Reading a nanobody interface on an IrrE-like domain

The surface covered by our binder lay mostly along a helix near the target's N-terminus, together with the loop leading into it and a nearby helix end and loop from much later in the chain. It offered a mixture of hydrophobic side chains, polar and charged groups, and exposed backbone. The target was an IrrE N-terminal-like domain-containing protein from Pseudomonadota, possibly just one domain of it, and the binder was a nanobody. Every structure and change in binding here came from computation, and none was observed in an experiment.

The target sequence: MTVKRIEMALHVQQLCAENGIMVTYQSLNDRVPRYYAQPASKLICIRPTKNTGYYVSALHELGHILGNRQSPTFSTLTRELHAWIWAKKNALVWTDTAERIMRSAMDSYGWQQRQKDIWERVTS

The starting nanobody: QVQLVESGGGLVQPGGSLRLSCAASGSISSLNAMGWYRQAPGEQRESVASMLRTGITVYADSVKGRFTISRDNAKNTVALQMNSLKPEDTAVYYCHALRFRRRSVEKYWGQGTQVTVSS

Predicted starting complex, target first:
């Protein structure tokens, strides 16, 4: 089952439009990408959806707005995990590249075996 | 469970215009996007123009400024206005529709209509 780049781009745009989410775009020639979400403003900053990596990163930012969240006392690590869970559950396709991107991001936040076990149980 | 039927293809001289139309029927209320692809002999099928249900459009660079995708008020039909046609636009044009599902995408194709741009 093949999902083309145009379909990924249309999917991100559809999710934003149907949920009233504003999108700003960072230039593709930047050396360090700046992805972020502002849930209260319903705003994300992403790159144009030109490949699977940009697609998965866009879905992660959408996950910060559209994902399930618990008490406001949750750590950054918990919020990031929930955003990635949402991204995987809503992606048209989840490739090995998508998994590596997610794991690299979670490694940088110091996730432990407990969070890894949750990921595998919830997204399998 | 979605049928797409194209019309409006034909032979036209360079610089001319054609308008393609695509009628969708069946389980169409949840389609997320409709659009047009084309395939020239010996080439891979390529996206030409797409329109989301929300009205957002995406065009191939090679047709920007010359082609316009539109949807009529009934929302069951999309059209492609093709102006300033070039011999390079010669292809079979396919109507295309998408329905996004959780972890998949449903894709629908029309039978295609020939557009020939020749002197």
């Amino acid at each position: 089952m093949t999902v083309k780049r145009i379909e990924m781009a249309l999917h991100v745009q559809q999710l934003c439009a149907e949920n009233g989410i504003m999108v700003t775009y960072q230039s593709l020639n930047d050396r360090v990408p700046r992805y972020y979400a502002q849930p209260a403003s319903k705003l994300i900053c992403i790159r144009p959806t030109k490949n699977t990596g940009y697609y998965v990163s866009a879905l992660h930012e959408l996950g910060h707005i559209l994902g399930n969240r618990q008490s406001p006392t949750f750590s950054t690590l918990t919020r990031e995990l929930h955003a990635w869970i949402w991204a995987k559950k809503n992606a048209l396709v989840w490739t090995d590249t998508a998994e590596r991107i997610m794991r690299s991001a979670m490694d940088s936040y110091g996730w432990q075996q407990r969070q890894k076990d949750i990921w595998e149980r919830v997204t399998s | 469970q979605v049928q797409l039927v194209e019309s409006g293809g034909g032979l036209v001289q360079p610089g001319g215009s054609l308008r393609l139309s695509c009628a969708a029927s069946g389980s169409i209320s949840s389609l997320n996007a409709m659009g047009w692809y084309r395939q020239a002999p010996g080439e891979q099928r390529e996206s030409v123009a797409s329109m989301l249900r929300t009205g957002i459009t995406v065009y191939a660079d090679s047709v920007k400024g010359r082609f316009t995708i539109s949807r009529d008020n009934a929302k069951n039909t999309v059209a492609l206005q093709m102006n300033s046609l070039k011999p390079e636009d010669t292809a079979v044009y396919y109507c295309h529709a998408l329905r996004f599902r959780r972890r998949s995408v449903e894709k629908y194709w029309g039978q295609g209509t020939q557009v020939t741009v020749s002197s």

Residues were numbered straight along each chain, without an antibody numbering scheme. At the outset, the binder's CDR2 lay against the target helix, with S50 on L10, L52 on L10, Q13 and Q14, T54 on A17, and V58 on I6. From CDR3, F100 rested among target L10, H11, Q14 and L92, while L98 and K107 met E7. Binder residues 102 to 104 hydrogen-bonded to the target backbone at K89, A91 and L92. Each trial edited the best design so far, which we will call the parent sequence.

1. Introduced into this binder, K107→Q was a large setback for predicted binding. The CDR3 lysine had formed a salt bridge with target E7 and a hydrogen bond to the backbone of T2. With glutamine, the model could not place the nanobody reliably. Glutamine can donate hydrogen bonds but is shorter and uncharged, so the loss of a positive partner for E7 was a likely cause. We kept the lysine.

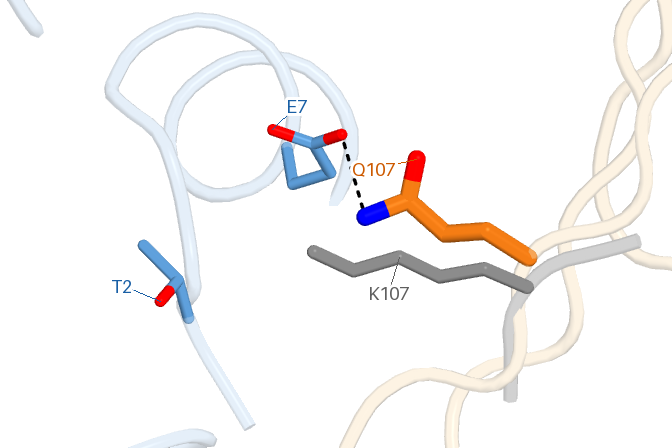
K107→Q is shown with target T2 and E7, with the old side chain gray, the new one orange and target residues blue, as in all the close-ups. Each close-up shows one of several predicted models, with close polar atoms joined by dashes; the discussion ignores those that don't recur across predictions.

2. The modelled interaction between the target and the I56→F/V58→A/F100→T variant suffered badly. In CDR2, I56 had only grazed target Q13 and A17, and V58 had rested on I6. In CDR3, F100 had joined the helix to target L92. The variant had no dependable binding mode. Replacing a broad ring with a small polar threonine plausibly left a gap, but either CDR2 edit could have contributed. The parent sequence stayed.

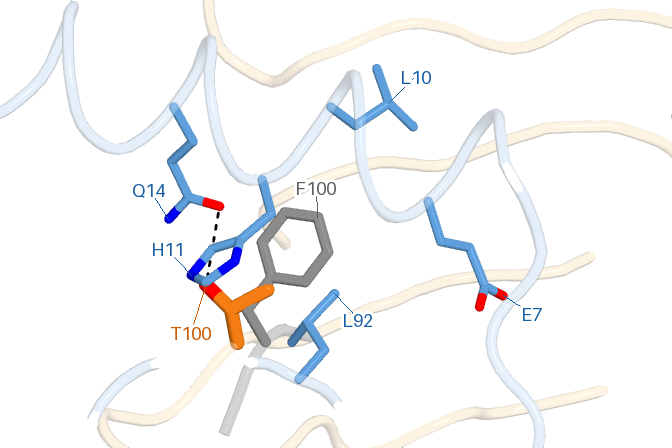
F100→T is shown with target E7, L10, H11, Q14 and L92.

3. S104→G/K107→R was worth a look, because it improved predicted binding. Glycine kept the backbone hydrogen bond to target L92, and arginine kept the bonds to T2 and E7. Between them, binder V105 gained contact with target V3, E7 and L92. Glycine's flexibility may have let CDR3 settle, or arginine's broad charged tip may have suited the acid, but we could not separate the two. This variant became the parent sequence.

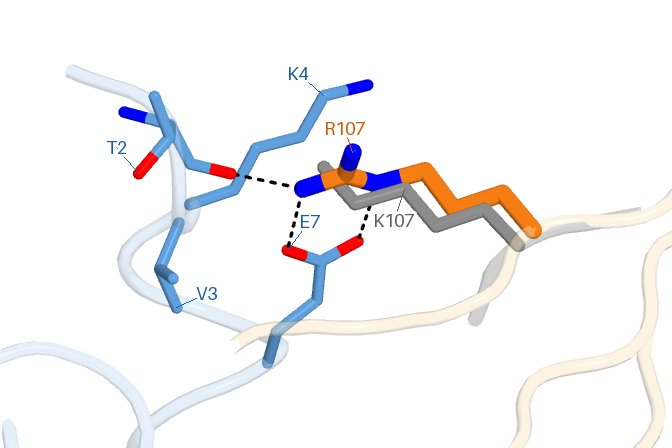
K107→R is shown with target T2, V3, K4 and E7.

4. Evaluating R101→L suggested better binding to the target. Both arginine and leucine at this CDR3 position only brushed target L92, and binder V105 actually lost its contacts with V3 and L92. The contacts therefore did not explain the gain. Shedding a positive charge from an arginine-rich loop that faced target lysines was one possible reason. We carried L101 forward.

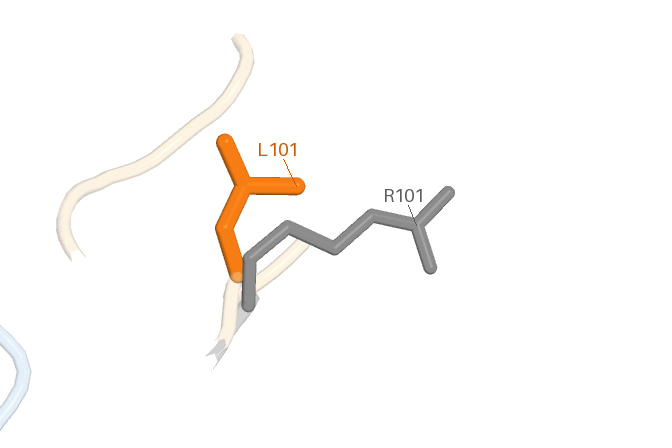
R101→L is shown, with no target residue near enough to draw.

5. In this binder, T54→L/F100→Q was a major setback for computed binding. Binder T54 had sat against target A17, and F100 against L10, H11, Q14 and L92. No reliable complex emerged afterward. A flexible, polar glutamine seemed a poor substitute for a ring between leucines, although the larger residue at 54 might also have crowded the helix. Neither edit was kept.

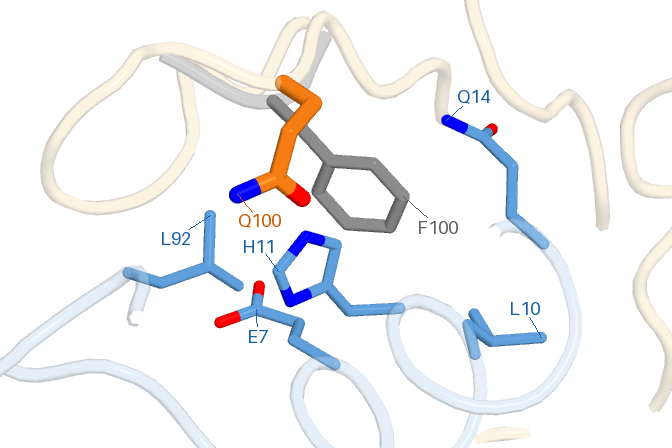
F100→Q is overlaid on the parent's pose, with target E7, L10, H11, Q14 and L92.

6. The predicted interaction with the I56→V/L101→R/G104→S variant suffered. Valine made firmer contact with target Q13 than isoleucine had, and position 101 remained peripheral. But position 104 lost its backbone bond to target L92, binder R103 lost its bonds to the backbone of K88 and A91, and binder L98 left E7. V105 did regain L92. Two of these edits undid earlier changes, and a loosened CDR3 seemed the likeliest explanation. Serine had made the L92 bond in the starting design, though, so it was not inherently unable to do so. The parent sequence stood.

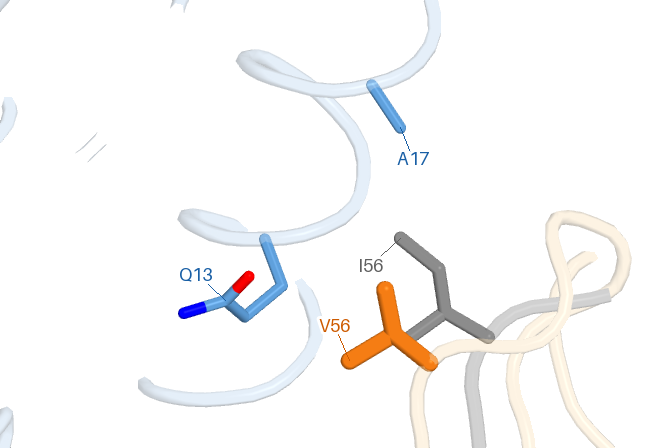
I56→V is shown with target Q13 and A17.

7. V58→F/F100→G/R107→D deserved a look, because it severely impaired modelled binding. In the parent sequence, V58 now lay on target L10, F100 held its usual place, and R107 paired with E7 while sitting close to the positive K4. The variant could not be positioned with confidence. It added bulk at 58, removed the ring at 100 and put a negative charge where E7 had met a positive one. Any of these might have been enough, and we kept none.

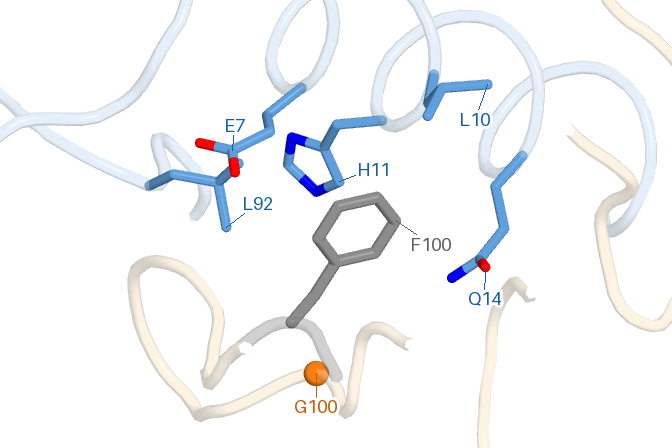
F100→G is overlaid on the parent's pose, with target E7, L10, H11, Q14 and L92.

8. Scoring N32→S/L52→F suggested much poorer binding. N32, in CDR1, had hydrogen-bonded to target Q14, which the shorter serine hardly reached. Phenylalanine at 52 retained leucine's contacts with L10 and Q13 but lost Q14. Binder S50 and V58 also came off L10, and new contacts from F100 to E7 and from V105 to V3 did not compensate. The bulky ring may have pushed CDR2 away from the helix, though the two edits were not tested apart. Both were dropped.

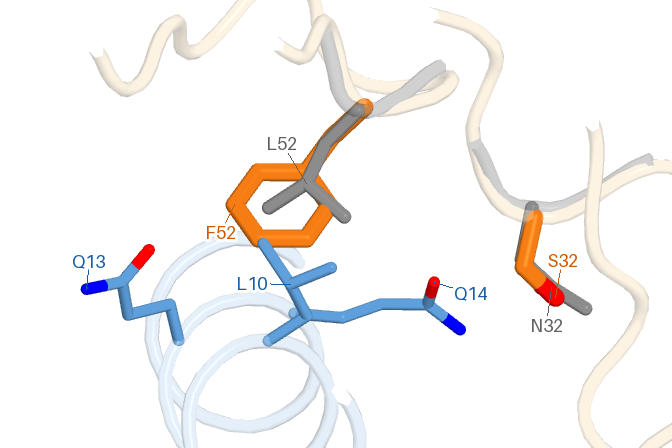
L52→F and N32→S are shown with target L10, Q13 and Q14.

9. Introduced alone, F100→L was a large setback for predicted binding. The contacts with target L10, H11, Q14 and L92 gave way to an uncertain placement of the whole nanobody. Here we could assign the loss to position 100 itself. Leucine is hydrophobic too, so greasiness was evidently insufficient, and the site probably needed the reach and flat face of an aromatic ring. F100 stayed.

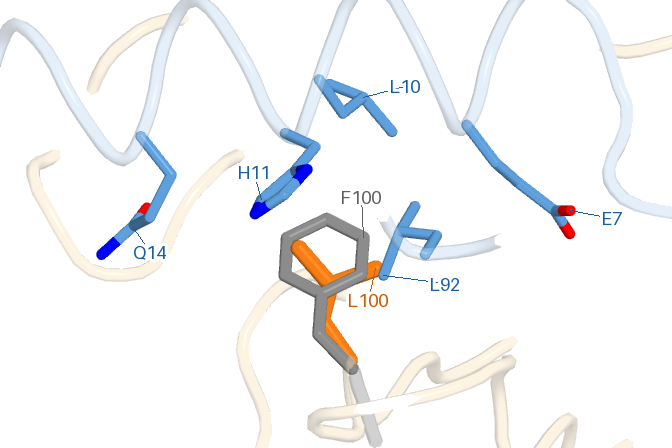
F100→L is shown with target E7, L10, H11, Q14 and L92.

10. The computed interaction between the target and the L98→K variant suffered greatly. This CDR3 leucine had lain against target E7, so we might have expected lysine to gain a salt bridge. Instead, no trustworthy pose was found. E7 already had a partner in binder R107, and a second charge near the hydrophobic I6 and L10 of the target may have been costly to bury. We retained leucine.

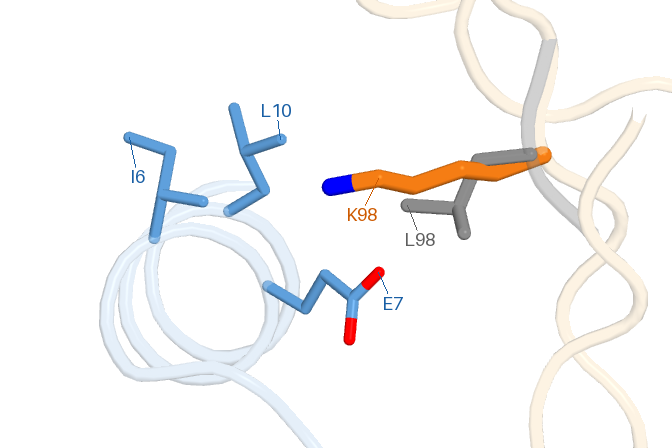
L98→K is overlaid on the parent's pose, with target I6, E7 and L10.

11. F100→Y merited attention, because it impaired predicted binding, though less drastically than leucine had. Tyrosine preserved the contacts with target L10, H11, Q14 and L92, and added hydrogen bonds to the backbone of E7 and H11. That supported the idea that a ring held the pose. The new bonds brought no net gain, perhaps because burying a hydroxyl against an already hydrogen-bonded helix cost more than it returned. Phenylalanine remained.

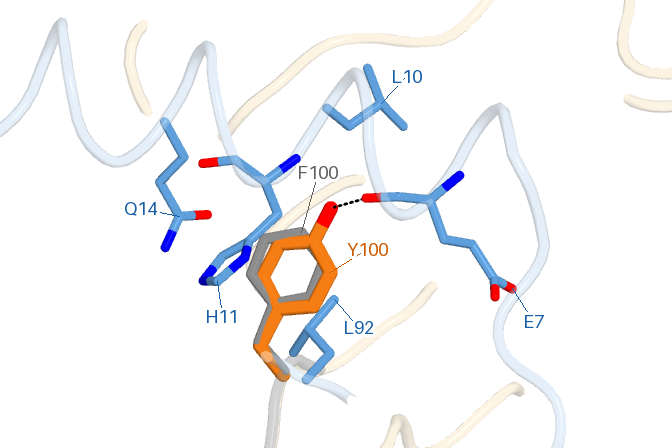
F100→Y is shown with target E7, L10, H11, Q14 and L92.

12. The prediction for R103→W/G104→I pointed to far poorer binding. Binder R103 had hydrogen-bonded to the backbone of target K88 and A91, and G104 to that of L92. Both replacements lost those bonds and only skimmed the loop, although binder V105 picked up L92. Tryptophan lacks arginine's array of hydrogen-bond donors, and branched isoleucine restricts the backbone, so either could have spoiled the fit. The parent sequence was unchanged.

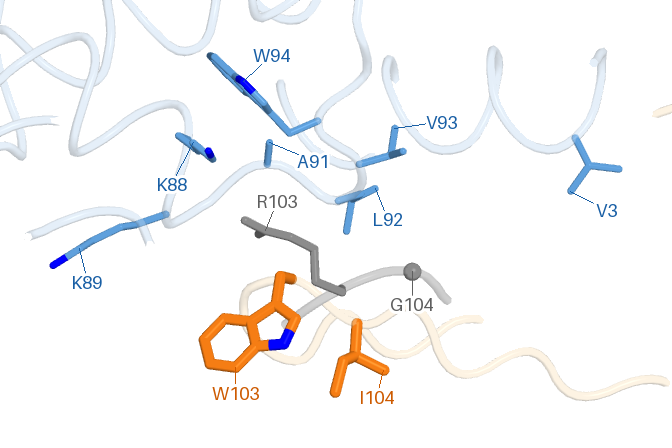
R103→W and G104→I are shown with target V3, K88, K89, A91, L92, V93 and W94.

13. Introduced together, T54→V/I56→V/V58→L were an improvement for predicted binding. V54 stayed on target A17, V56 closed onto Q13, and L58 stayed on L10. Swapping threonine's hydroxyl for a methyl plausibly suited the alanine, and these modest reshaping edits may have fitted CDR2 better to the helix, though none could be credited alone. Binder N32 lost Q14 and L98 lost E7, so neither contact appeared essential. That also made L52→F the stronger suspect in trial 8. All three edits entered the parent sequence.

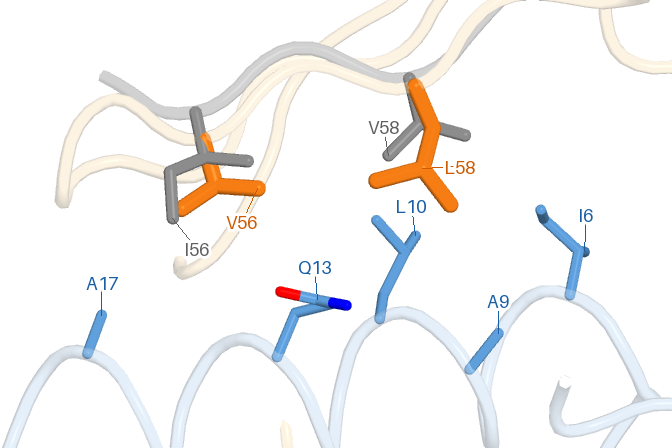
V58→L and I56→V are shown with target I6, A9, L10, Q13 and A17.

14. The modelled interaction between the target and the L31→I variant was essentially unaffected. Neither side chain at this CDR1 position made lasting contact with the target. Binder L98 regained target E7 while V105 lost it, an exchange with no evident net effect. We kept L31.

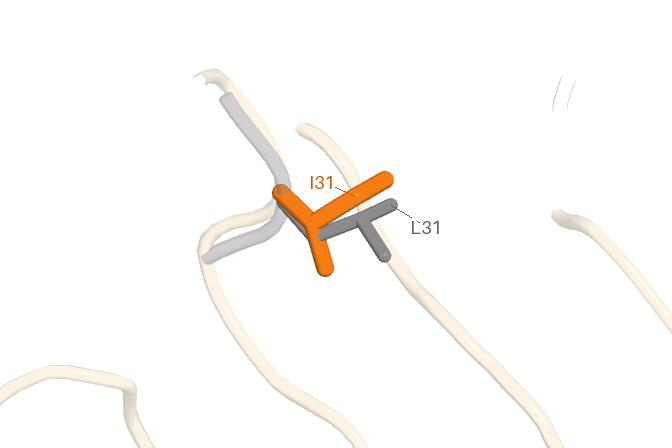
L31→I is shown, with no target residue within drawing range.

15. V56→S/L101→F/R102→I was worth examining, because it impaired computed binding. Serine gave up most of valine's contact with target Q13. Position 101 still only brushed L92, and position 102 traded light contact with A91 and L92 for light contact with K89. Elsewhere, binder V105 moved from E7 to L92, and L98 returned to E7. Weaker CDR2 packing was a plausible cause, while the new hydrophobic residues in CDR3 found little to bury against. None was carried forward.

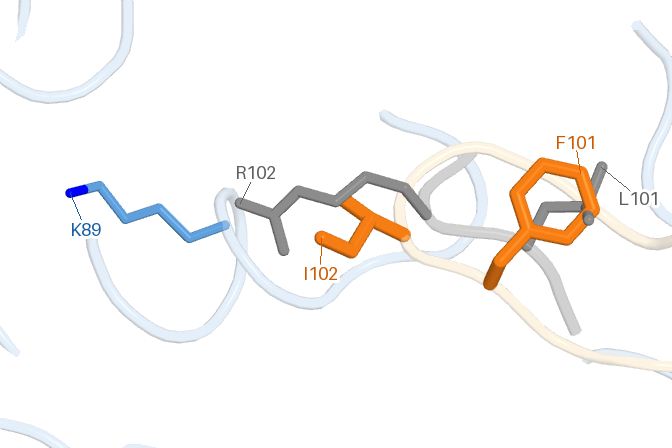
R102→I and L101→F are shown with target K89.

16. Scoring I28→V suggested essentially unchanged binding. This CDR1 position had no persistent target contact before or after, so removing a methyl group probably had little to disturb. The parent sequence was retained.

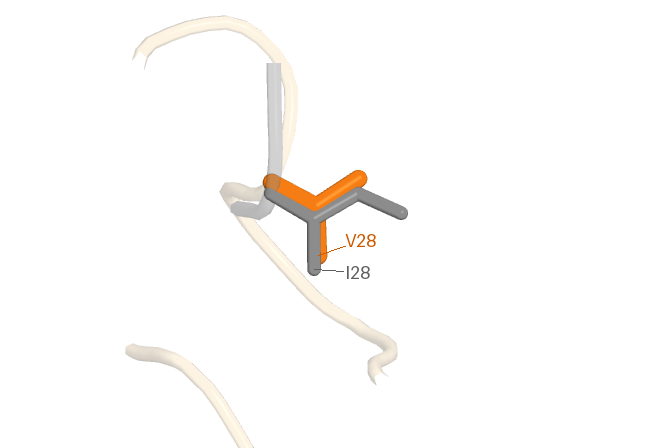
I28→V is shown, with no target residue close enough to appear.

The best design was therefore the one from trial 13, carrying T54→V/I56→V/V58→L/R101→L/S104→G/K107→R. Its predicted binding was far better than that of the start, and its interface was modelled with confidence.

The final sequence: QVQLVESGGGLVQPGGSLRLSCAASGSISSLNAMGWYRQAPGEQRESVASMLRVGVTLYADSVKGRFTISRDNAKNTVALQMNSLKPEDTAVYYCHALRFLRRGVERYWGQGTQVTVSS

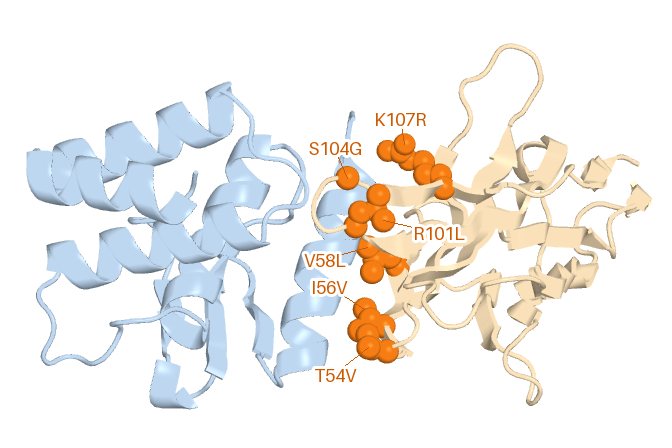
The whole final complex is shown with the target pale blue, the binder pale orange and the side chains that differ from the start as orange spheres.

So what did this target want? The predictions favored a phenylalanine at binder position 100, bridging the target's L10, H11 and Q14 to L92, and a positive side chain at 107, paired with E7 and bonded to the T2 backbone. Along the helix they favored moderately sized aliphatic residues, with L52 and L58 on L10, V54 on A17 and V56 on Q13, flanked by the binder's S50 on L10 and framework S47 on I6. At the target loop they favored designs in which R103 and G104 hydrogen-bonded to the backbone of K88, A91 and L92, with leucine preferred to arginine at the peripheral position 101.

The clearest things to avoid, according to the predictions, were a smaller or more polar residue at 100, loss of the charge at 107, and lysine at 98. Aromatic bulk in CDR2 and large hydrophobic residues at 103 and 104 also fared poorly, although only in combination with other edits. Conservative swaps at 28 and 31, away from the target, made little predicted difference.